Designing a minibinder for a clostridial HhH-GPD protein

A phenylalanine sits in a loop of the target, just ahead of a helix bearing a methionine, a tyrosine and a lysine. The target is an HhH-GPD domain-containing protein from Clostridia, and the sequence used may be a single domain of it. All structures and changes in binding described here are computed, not measured.

Target sequence: MKEKKMNNNQSLYLLWATILNQSQSAETVLENTFELFKRLNLLSDFDKEYKTLDYEKIEKNMATKPCLHRFPRNMSMNIWDSVCMINEKYESSPKKLFTNFNEIDDVKDRLMEFRGIGEHKADTAIIVLGIYTGNNGLNNVFDAKCMELYKTIGQEIQILDRLGDVEFDR

Starting binder, 83 residues: SEEERRERQEELIKQAEEVIAEAREVIAKGRRGEGDPRAGGQDFLFVVIQIRSRADPDNERLQELLDEMDDLIEQLYEVIRAQ

In silico complex, binder last:
Amino acid sequence: MKEKKMNNNQSLYLLWATILNQSQSAETVLENTFELFKRLNLLSDFDKEYKTLDYEKIEKNMATKPCLHRFPRNMSMNIWDSVCMINEKYESSPKKLFTNFNEIDDVKDRLMEFRGIGEHKADTAIIVLGIYTGNNGLNNVFDAKCMELYKTIGQEIQILDRLGDVEFDR
Amino acid sequence: SEEERRERQEELIKQAEEVIAEAREVIAKGRRGEGDPRAGGQDFLFVVIQIRSRADPDNERLQELLDEMDDLIEQLYEVIRAQ
């Protein structure tokens, strides 16, 4: 399989879906993460709208009914902290989170620096990343965790494809 | 269009049948200690995930093929673990 890279939209989506993946079904989390992108206008002009993000905008859009998470205030803090981290360590470019690494475990370490991402969430994100990009490095994603998840991650893969089509079609 | 959707489902069926044949060969070789079942298994898994995401739940043939592909994934996992 040919290796592919994620754009900024896809990278931020994977990060936010990972942060939000608690206390609700995976399906609901993925739908609500995509809805958050819609509410923040990230689907129409990502580069422009990403620069306008702040805590108040994120909280308002997370908490407006129907709310996008059971704990919209706490999750809004985690989402905003992630934007701050991307701006401080990744030159305001989410895709840089998922590039320039020697091993997949380097990406796992980066993910776990984000507020709200522990080892389980990071392991799940790594499986999605590996399958979507085809980048196995020296790591093999065909393991016990992958066997638990592969039937359920198709929705996330489909959403990542849609977000990739937007950039490539422009 | 409905016709375009039907055509895409037929293409998925064709793709599924082809990768099933390929996966069976990867498994057979791996059981003989030949080939690269890890690489072949990862390629197959990616295709299965793509087909599942695009398959109509009402398409009985695709659902049968997906069930068969799930069984082959279990077999590939066993072959890989045995190495």

The starting model meets the target with two helices. On binder helix 2, L45 rests against the target's F142 and Y150, F46 against M1 and I131, and I49 against I131, I153 and I157. On binder helix 3, I73 covers the target's M147 and Y150, while L76, Y77 and I80 gather around F142. The binder's D70 forms a hydrogen bond to the target's Y150 and a salt bridge with K151.

Each round makes substitutions in the binder and compares the result with the best design so far. Try answering each question before reading on.

Round 1. The substitution is L76F, on helix 3, where the leucine lies against the target's F142. Does binding go down? Prediction: yes, it goes down. The new phenylalanine still touches F142 but finds no further partner, and elsewhere the binder's D43 loses its hydrogen bond to the backbone of the target's M1. Aromatic rings often pair well, but this larger, stiffer side chain may nudge the binder out of position. L76 stays.

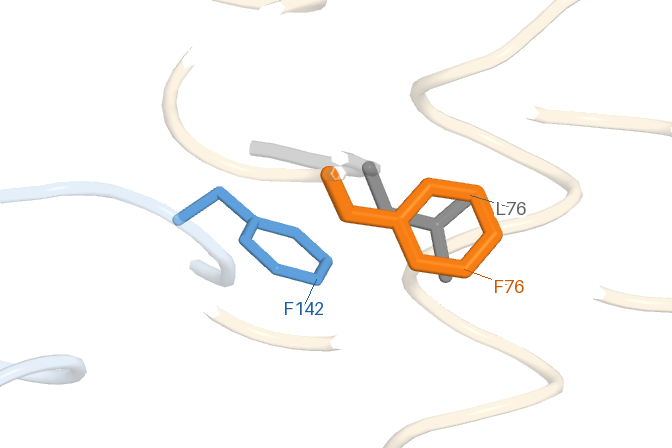
L76F beside the target's F142, with the old side chain in gray, the new one in orange and target residues in blue. In every panel, a dashed line is a polar contact in that particular model; only those that persist from model to model count as bonds in the text.

Round 2. G41A adds a methyl group on helix 2, where the glycine only grazes the target's F142. How would you characterise the outcome? Prediction: greatly impaired binding. The variant cannot be placed on the target with confidence, so there are no new contacts to read. Glycine lets a helix come very close to its neighbours, and there may be no room here for even a methyl group. G41 is retained.

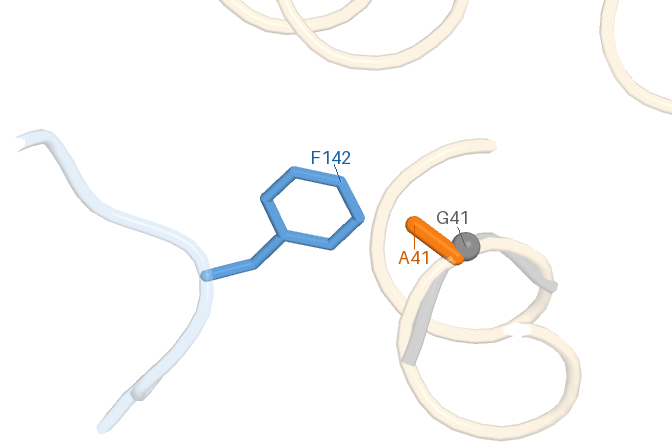
G41A near the target's F142, with the variant overlaid on the earlier design's pose.

Round 3. R38K+R52Q replaces two arginines on helix 2. R38 scarcely reaches the target's N140, while R52 lies along its K151. Is this variant a weaker or stronger partner? Prediction: much weaker, it appears. No reliable arrangement of the complex emerges. Lysine keeps the charge at 38 but offers fewer hydrogen-bond donors, and glutamine at 52 is shorter and neutral. Either change could be responsible, and neither is kept.

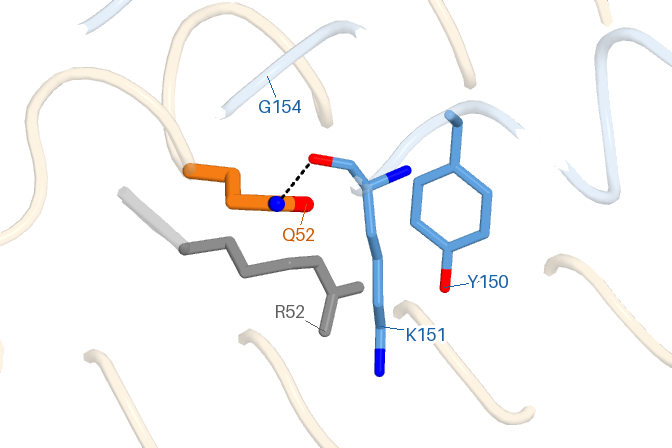
R52Q with the target's Y150, K151 and G154.

Round 4. G41Q+R54Q puts two glutamines on helix 2. G41 has only a glancing contact with the target's F142, as does R54 with its D161. Does this represent an improvement in binding? Prediction: no, a large regression. The model gives no trustworthy placement. Since alanine alone at 41 is enough to do this, crowding there is a likely cause, though the effect of R54Q cannot be separated out. Both are dropped.

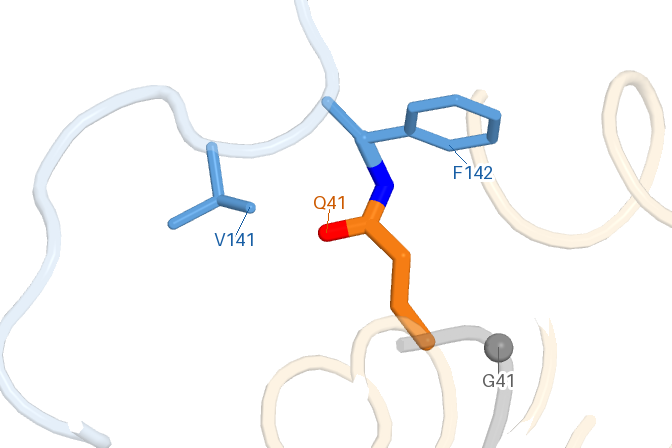
G41Q next to the target's V141 and F142.

Round 5. I49V+S53E changes neighbouring turns of helix 2. I49 contacts the target's I131, I153 and I157, and S53 sits against its G154 and Q158. Does binding go down? Prediction: no, it goes up instead. V49 keeps I153 and I157 but lets go of I131. E53 keeps the serine's partners, reaches Q155 and forms a hydrogen bond to that residue's backbone. The binder's Q42 also gains contact with the target's G134. The longer reach at 53 may help, or the smaller valine may let the helix settle, but the two are tested together. This variant becomes the best design so far.

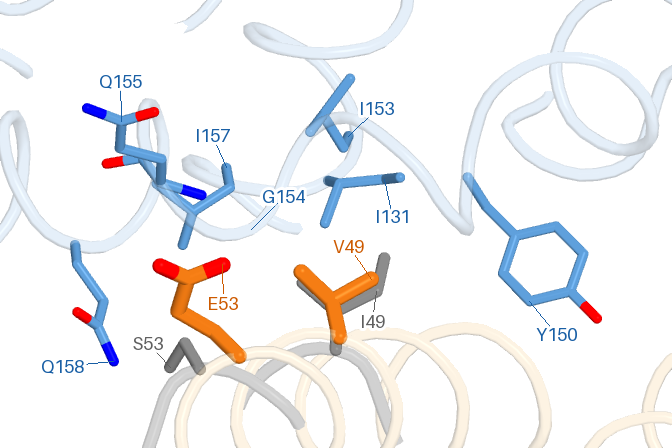
I49V+S53E among the target's I131, Y150, I153, G154, Q155, I157 and Q158.

Round 6. E53D shortens the side chain by one carbon and keeps its charge. The glutamate touches the target's G154, Q155 and Q158 and is hydrogen-bonded to the Q155 backbone. What is the effect on binding? Prediction: impaired binding. Aspartate holds on to G154 and the hydrogen bond but no longer lies against Q155 or Q158, and the binder's Q42 loses G134. Length seems to matter here, and aspartate is also less suited to a helix. E53 stays.

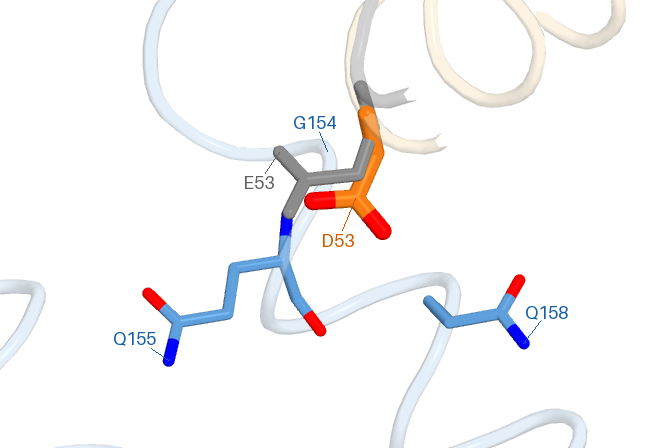
E53D facing the target's G154, Q155 and Q158.

Round 7. Q42Y+L76A alters both contact helices. Q42, on helix 2, forms a hydrogen bond to the backbone of the target's G130 and touches G134, N136 and V141. L76, on helix 3, leans on the target's F142. Is the variant a weaker or stronger partner? Prediction: far weaker, it appears. Its position on the target is uncertain. Tyrosine swaps a slim amide for a bulky ring, and alanine removes most of the side chain that meets F142. Either could be costly, and both are set aside.

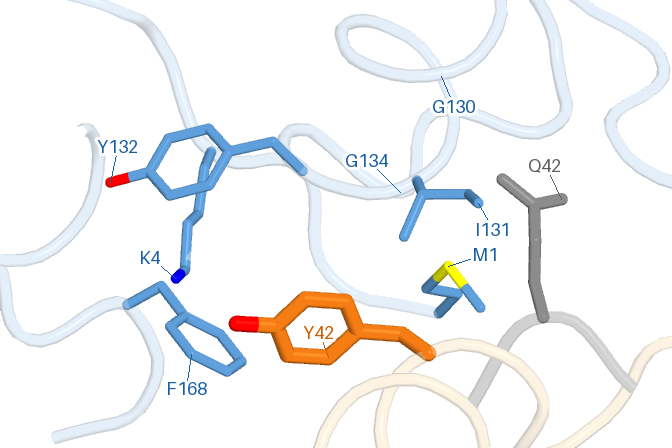
Q42Y near the target's G130, I131, Y132 and G134, with the variant overlaid on the earlier design's pose.

Round 8. Q50M+R54K changes two helix 2 residues that each just brush the target's Q158. Does this improve binding? Prediction: yes, an improvement. M50 spreads across the target's I157, Q158, D161 and F168, and K54 also meets F168. A flexible, nonpolar methionine plausibly suits the isoleucine and phenylalanine better than an amide does, and the carbon chain of lysine may add cover. Neither substitution is tested alone, so they share the credit. Both are carried forward.

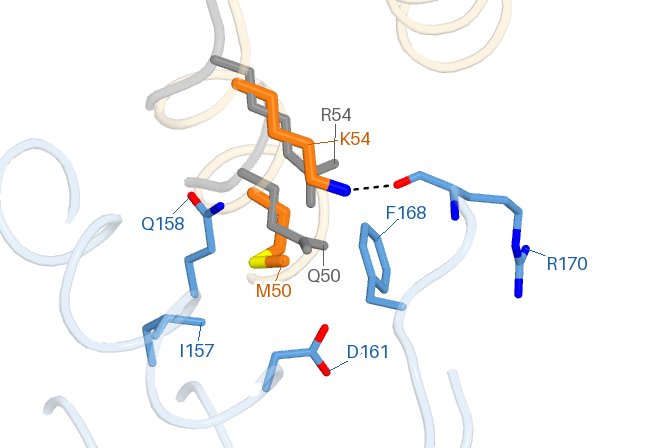
Q50M+R54K with the target's I157, Q158, D161, F168 and R170.

Round 9. A39Y places a large ring on helix 2, where the alanine makes only faint contact with the target's N135. Does binding go down? Prediction: no, it stays about level. The tyrosine finds no lasting partner on the target. It probably points into solvent, where extra bulk makes little difference. The best design so far keeps A39.

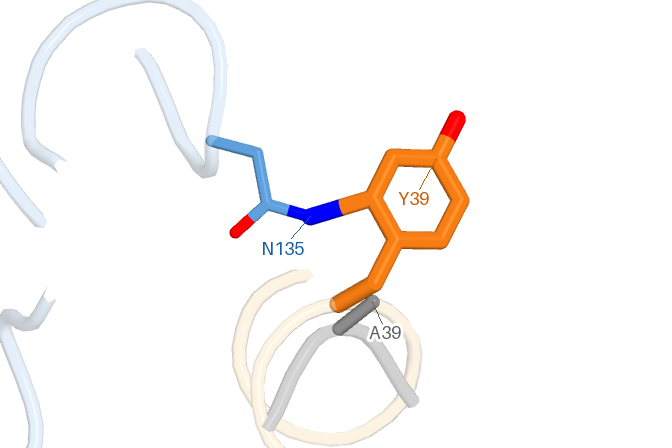
A39Y near the target's N135.

Round 10. E53Q, on helix 2, removes a charge while preserving length. The glutamate lies against the target's G154, Q155 and Q158, with a hydrogen bond to the Q155 backbone. How would you characterise the outcome? Prediction: improved binding. Glutamine keeps all of these contacts and adds a hydrogen bond to Q158. Elsewhere, the binder's R38 gains a backbone hydrogen bond with the target's N140, Q42 also meets N140, and Y77 rests on the target's A144. An amide can both donate and accept hydrogen bonds, which likely suits this glutamine-lined stretch better than a carboxylate. Q53 joins the best design so far.

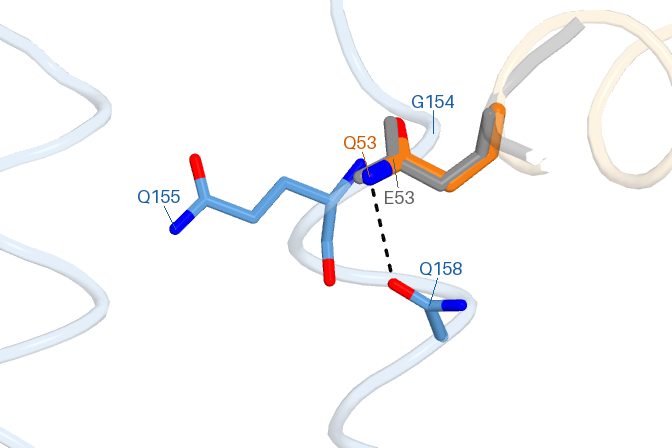
E53Q facing the target's G154, Q155 and Q158.

Round 11. Q42V+Q53S replaces two glutamines on helix 2. Q42 now forms hydrogen bonds to the backbone of the target's G130 and V141 and touches N135 and N140. Q53 spans the target's G154, Q155 and Q158, with hydrogen bonds to the last two. Is the variant a weaker or stronger partner? Prediction: much weaker, it seems. The complex has no dependable pose. Valine's side chain cannot form hydrogen bonds, and serine has less reach. The starting design docks with serine at 53, which casts suspicion on the valine without proving the case. Both glutamines stay.

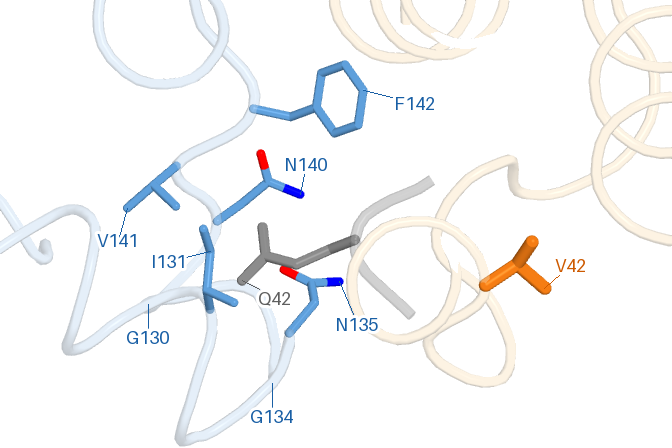
Q42V among the target's G130, N135, N140, V141 and F142, with the variant overlaid on the earlier design's pose.

Round 12. A39H+V48Y adds two rings to helix 2. A39 is only just in touch with the target's N135 and N140, and V48 with its Y150. Is this an improvement in binding? Prediction: no, a large regression. The binder is not placed convincingly. Position 39 accepts tyrosine in round 9, so crowding at 48 is the likelier explanation, although histidine may behave differently. Neither is kept.

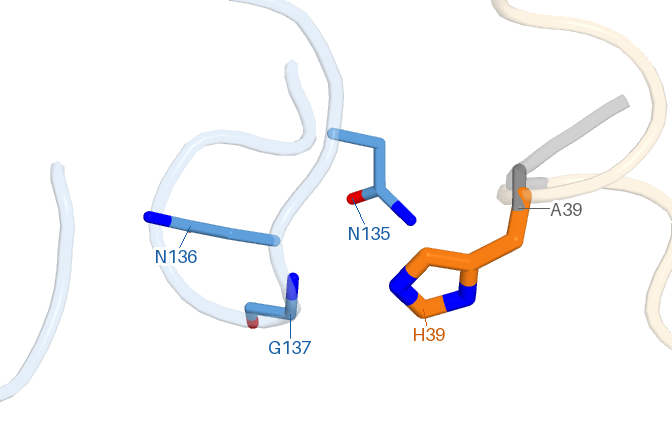
A39H near the target's N135, N136 and G137, with the variant overlaid on the earlier design's pose.

Round 13. Q42V+Y77F removes a polar group from each contact helix. Q42 is hydrogen-bonded to the target's backbone at G130 and V141, and Y77 covers its F142, D143, A144 and M147. Does binding go down? Prediction: yes, sharply. No credible docking is found. Phenylalanine keeps the ring and loses only the hydroxyl, whereas valine gives up the whole amide. Every variant lacking Q42 fares this way, which suggests the amide matters, but each carries a second substitution. Q42 and Y77 remain.

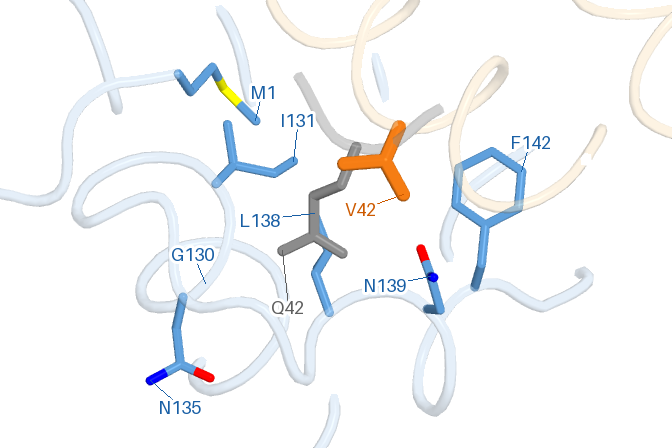
Q42V with the target's G130, I131, N135, L138, N139 and F142.

Round 14. D43I trades an acid for a branched nonpolar side chain on helix 2, where the aspartate touches the target's M1. What happens to binding? Prediction: severely impaired binding. The model cannot settle on a placement. Isoleucine might seem a natural match for methionine, but the aspartate forms a hydrogen bond to the M1 backbone in the starting model and may favor the positive charge at the chain's beginning. That contact alone hardly explains so large a drop. D43 is retained.

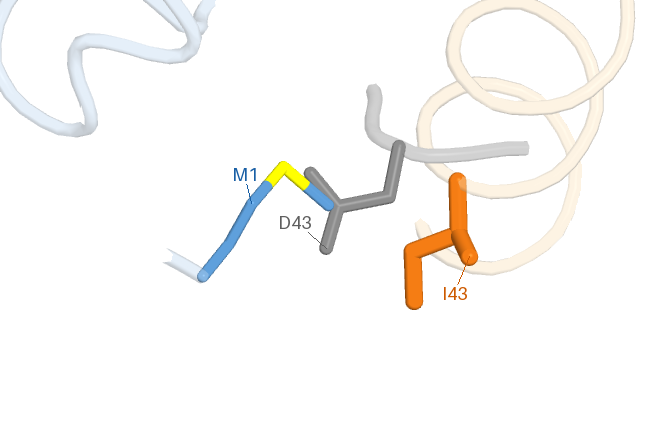
D43I beside the target's M1.

Round 15. R52I shortens and neutralises the helix 2 residue that lies along the target's K151. Is the variant a weaker or stronger partner? Prediction: far weaker, it appears. There is no well-supported pose to inspect. Removing a positive charge beside a lysine might be expected to help, yet both this variant and the one with glutamine at 52 fare poorly. Arginine's long reach or its charge may help organise this edge of the interface, though its contacts do not show how. R52 stays.

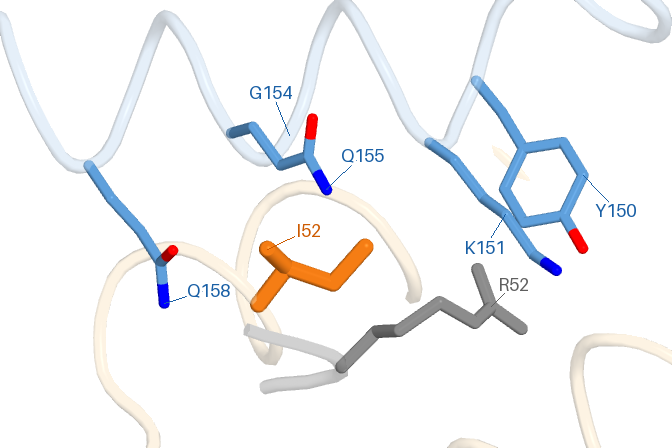
R52I with the target's Y150, K151, G154, Q155 and Q158.

The best design overall comes from round 10 and differs from the start by I49V+Q50M+S53Q+R54K. It is predicted to bind far better than the starting design, and its interface is modelled with confidence. In this model V49 touches the target's I131, Y150 and I157, M50 keeps only I157, and K54 makes no steady contact, so the F168 contacts of round 8 deserve caution.

Final binder: SEEERRERQEELIKQAEEVIAEAREVIAKGRRGEGDPRAGGQDFLFVVVMIRQKADPDNERLQELLDEMDDLIEQLYEVIRAQ

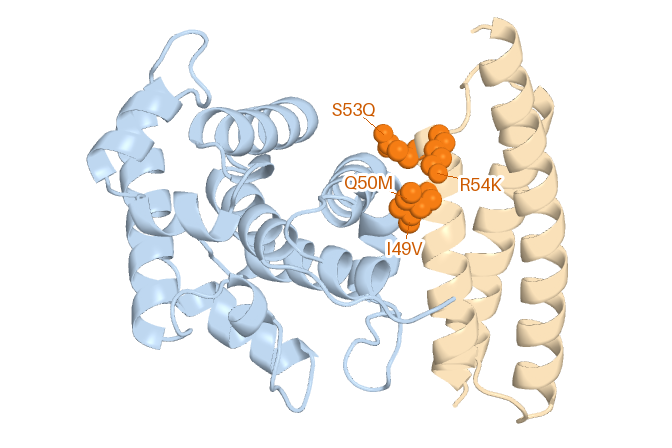
The whole final complex, with the target in pale blue, the binder in pale orange and the side chains that differ from the start as orange spheres.

What does this target want from a binder? The predictions favor a closely fitted nonpolar centre. The binder's L45, L76, Y77 and I80 surround the target's F142, I73 covers M147 and Y150, and F46, V49 and M50 cover the patch formed by I131 and I157. Several of these positions, like D70 with its links to the target's Y150 and K151, are never varied, so their importance rests on modelled contacts alone.

Around that centre, the predictions favor polar side chains with the right reach. Glutamine at binder position 53 does better than glutamate, which does better than aspartate, against the target's Q155 and Q158. Glutamine at 42 meets the target's backbone at G130 and V141, and aspartate at 43 and arginine at 52 are both worth keeping.

The predictions argue against any side chain at 41, phenylalanine at 76, isoleucine at 43 or 52 and, less certainly, a large ring at 48. A residue that hardly touches the target is not necessarily free to change: position 39 tolerates a tyrosine in the models, while position 41 does not accept even an alanine.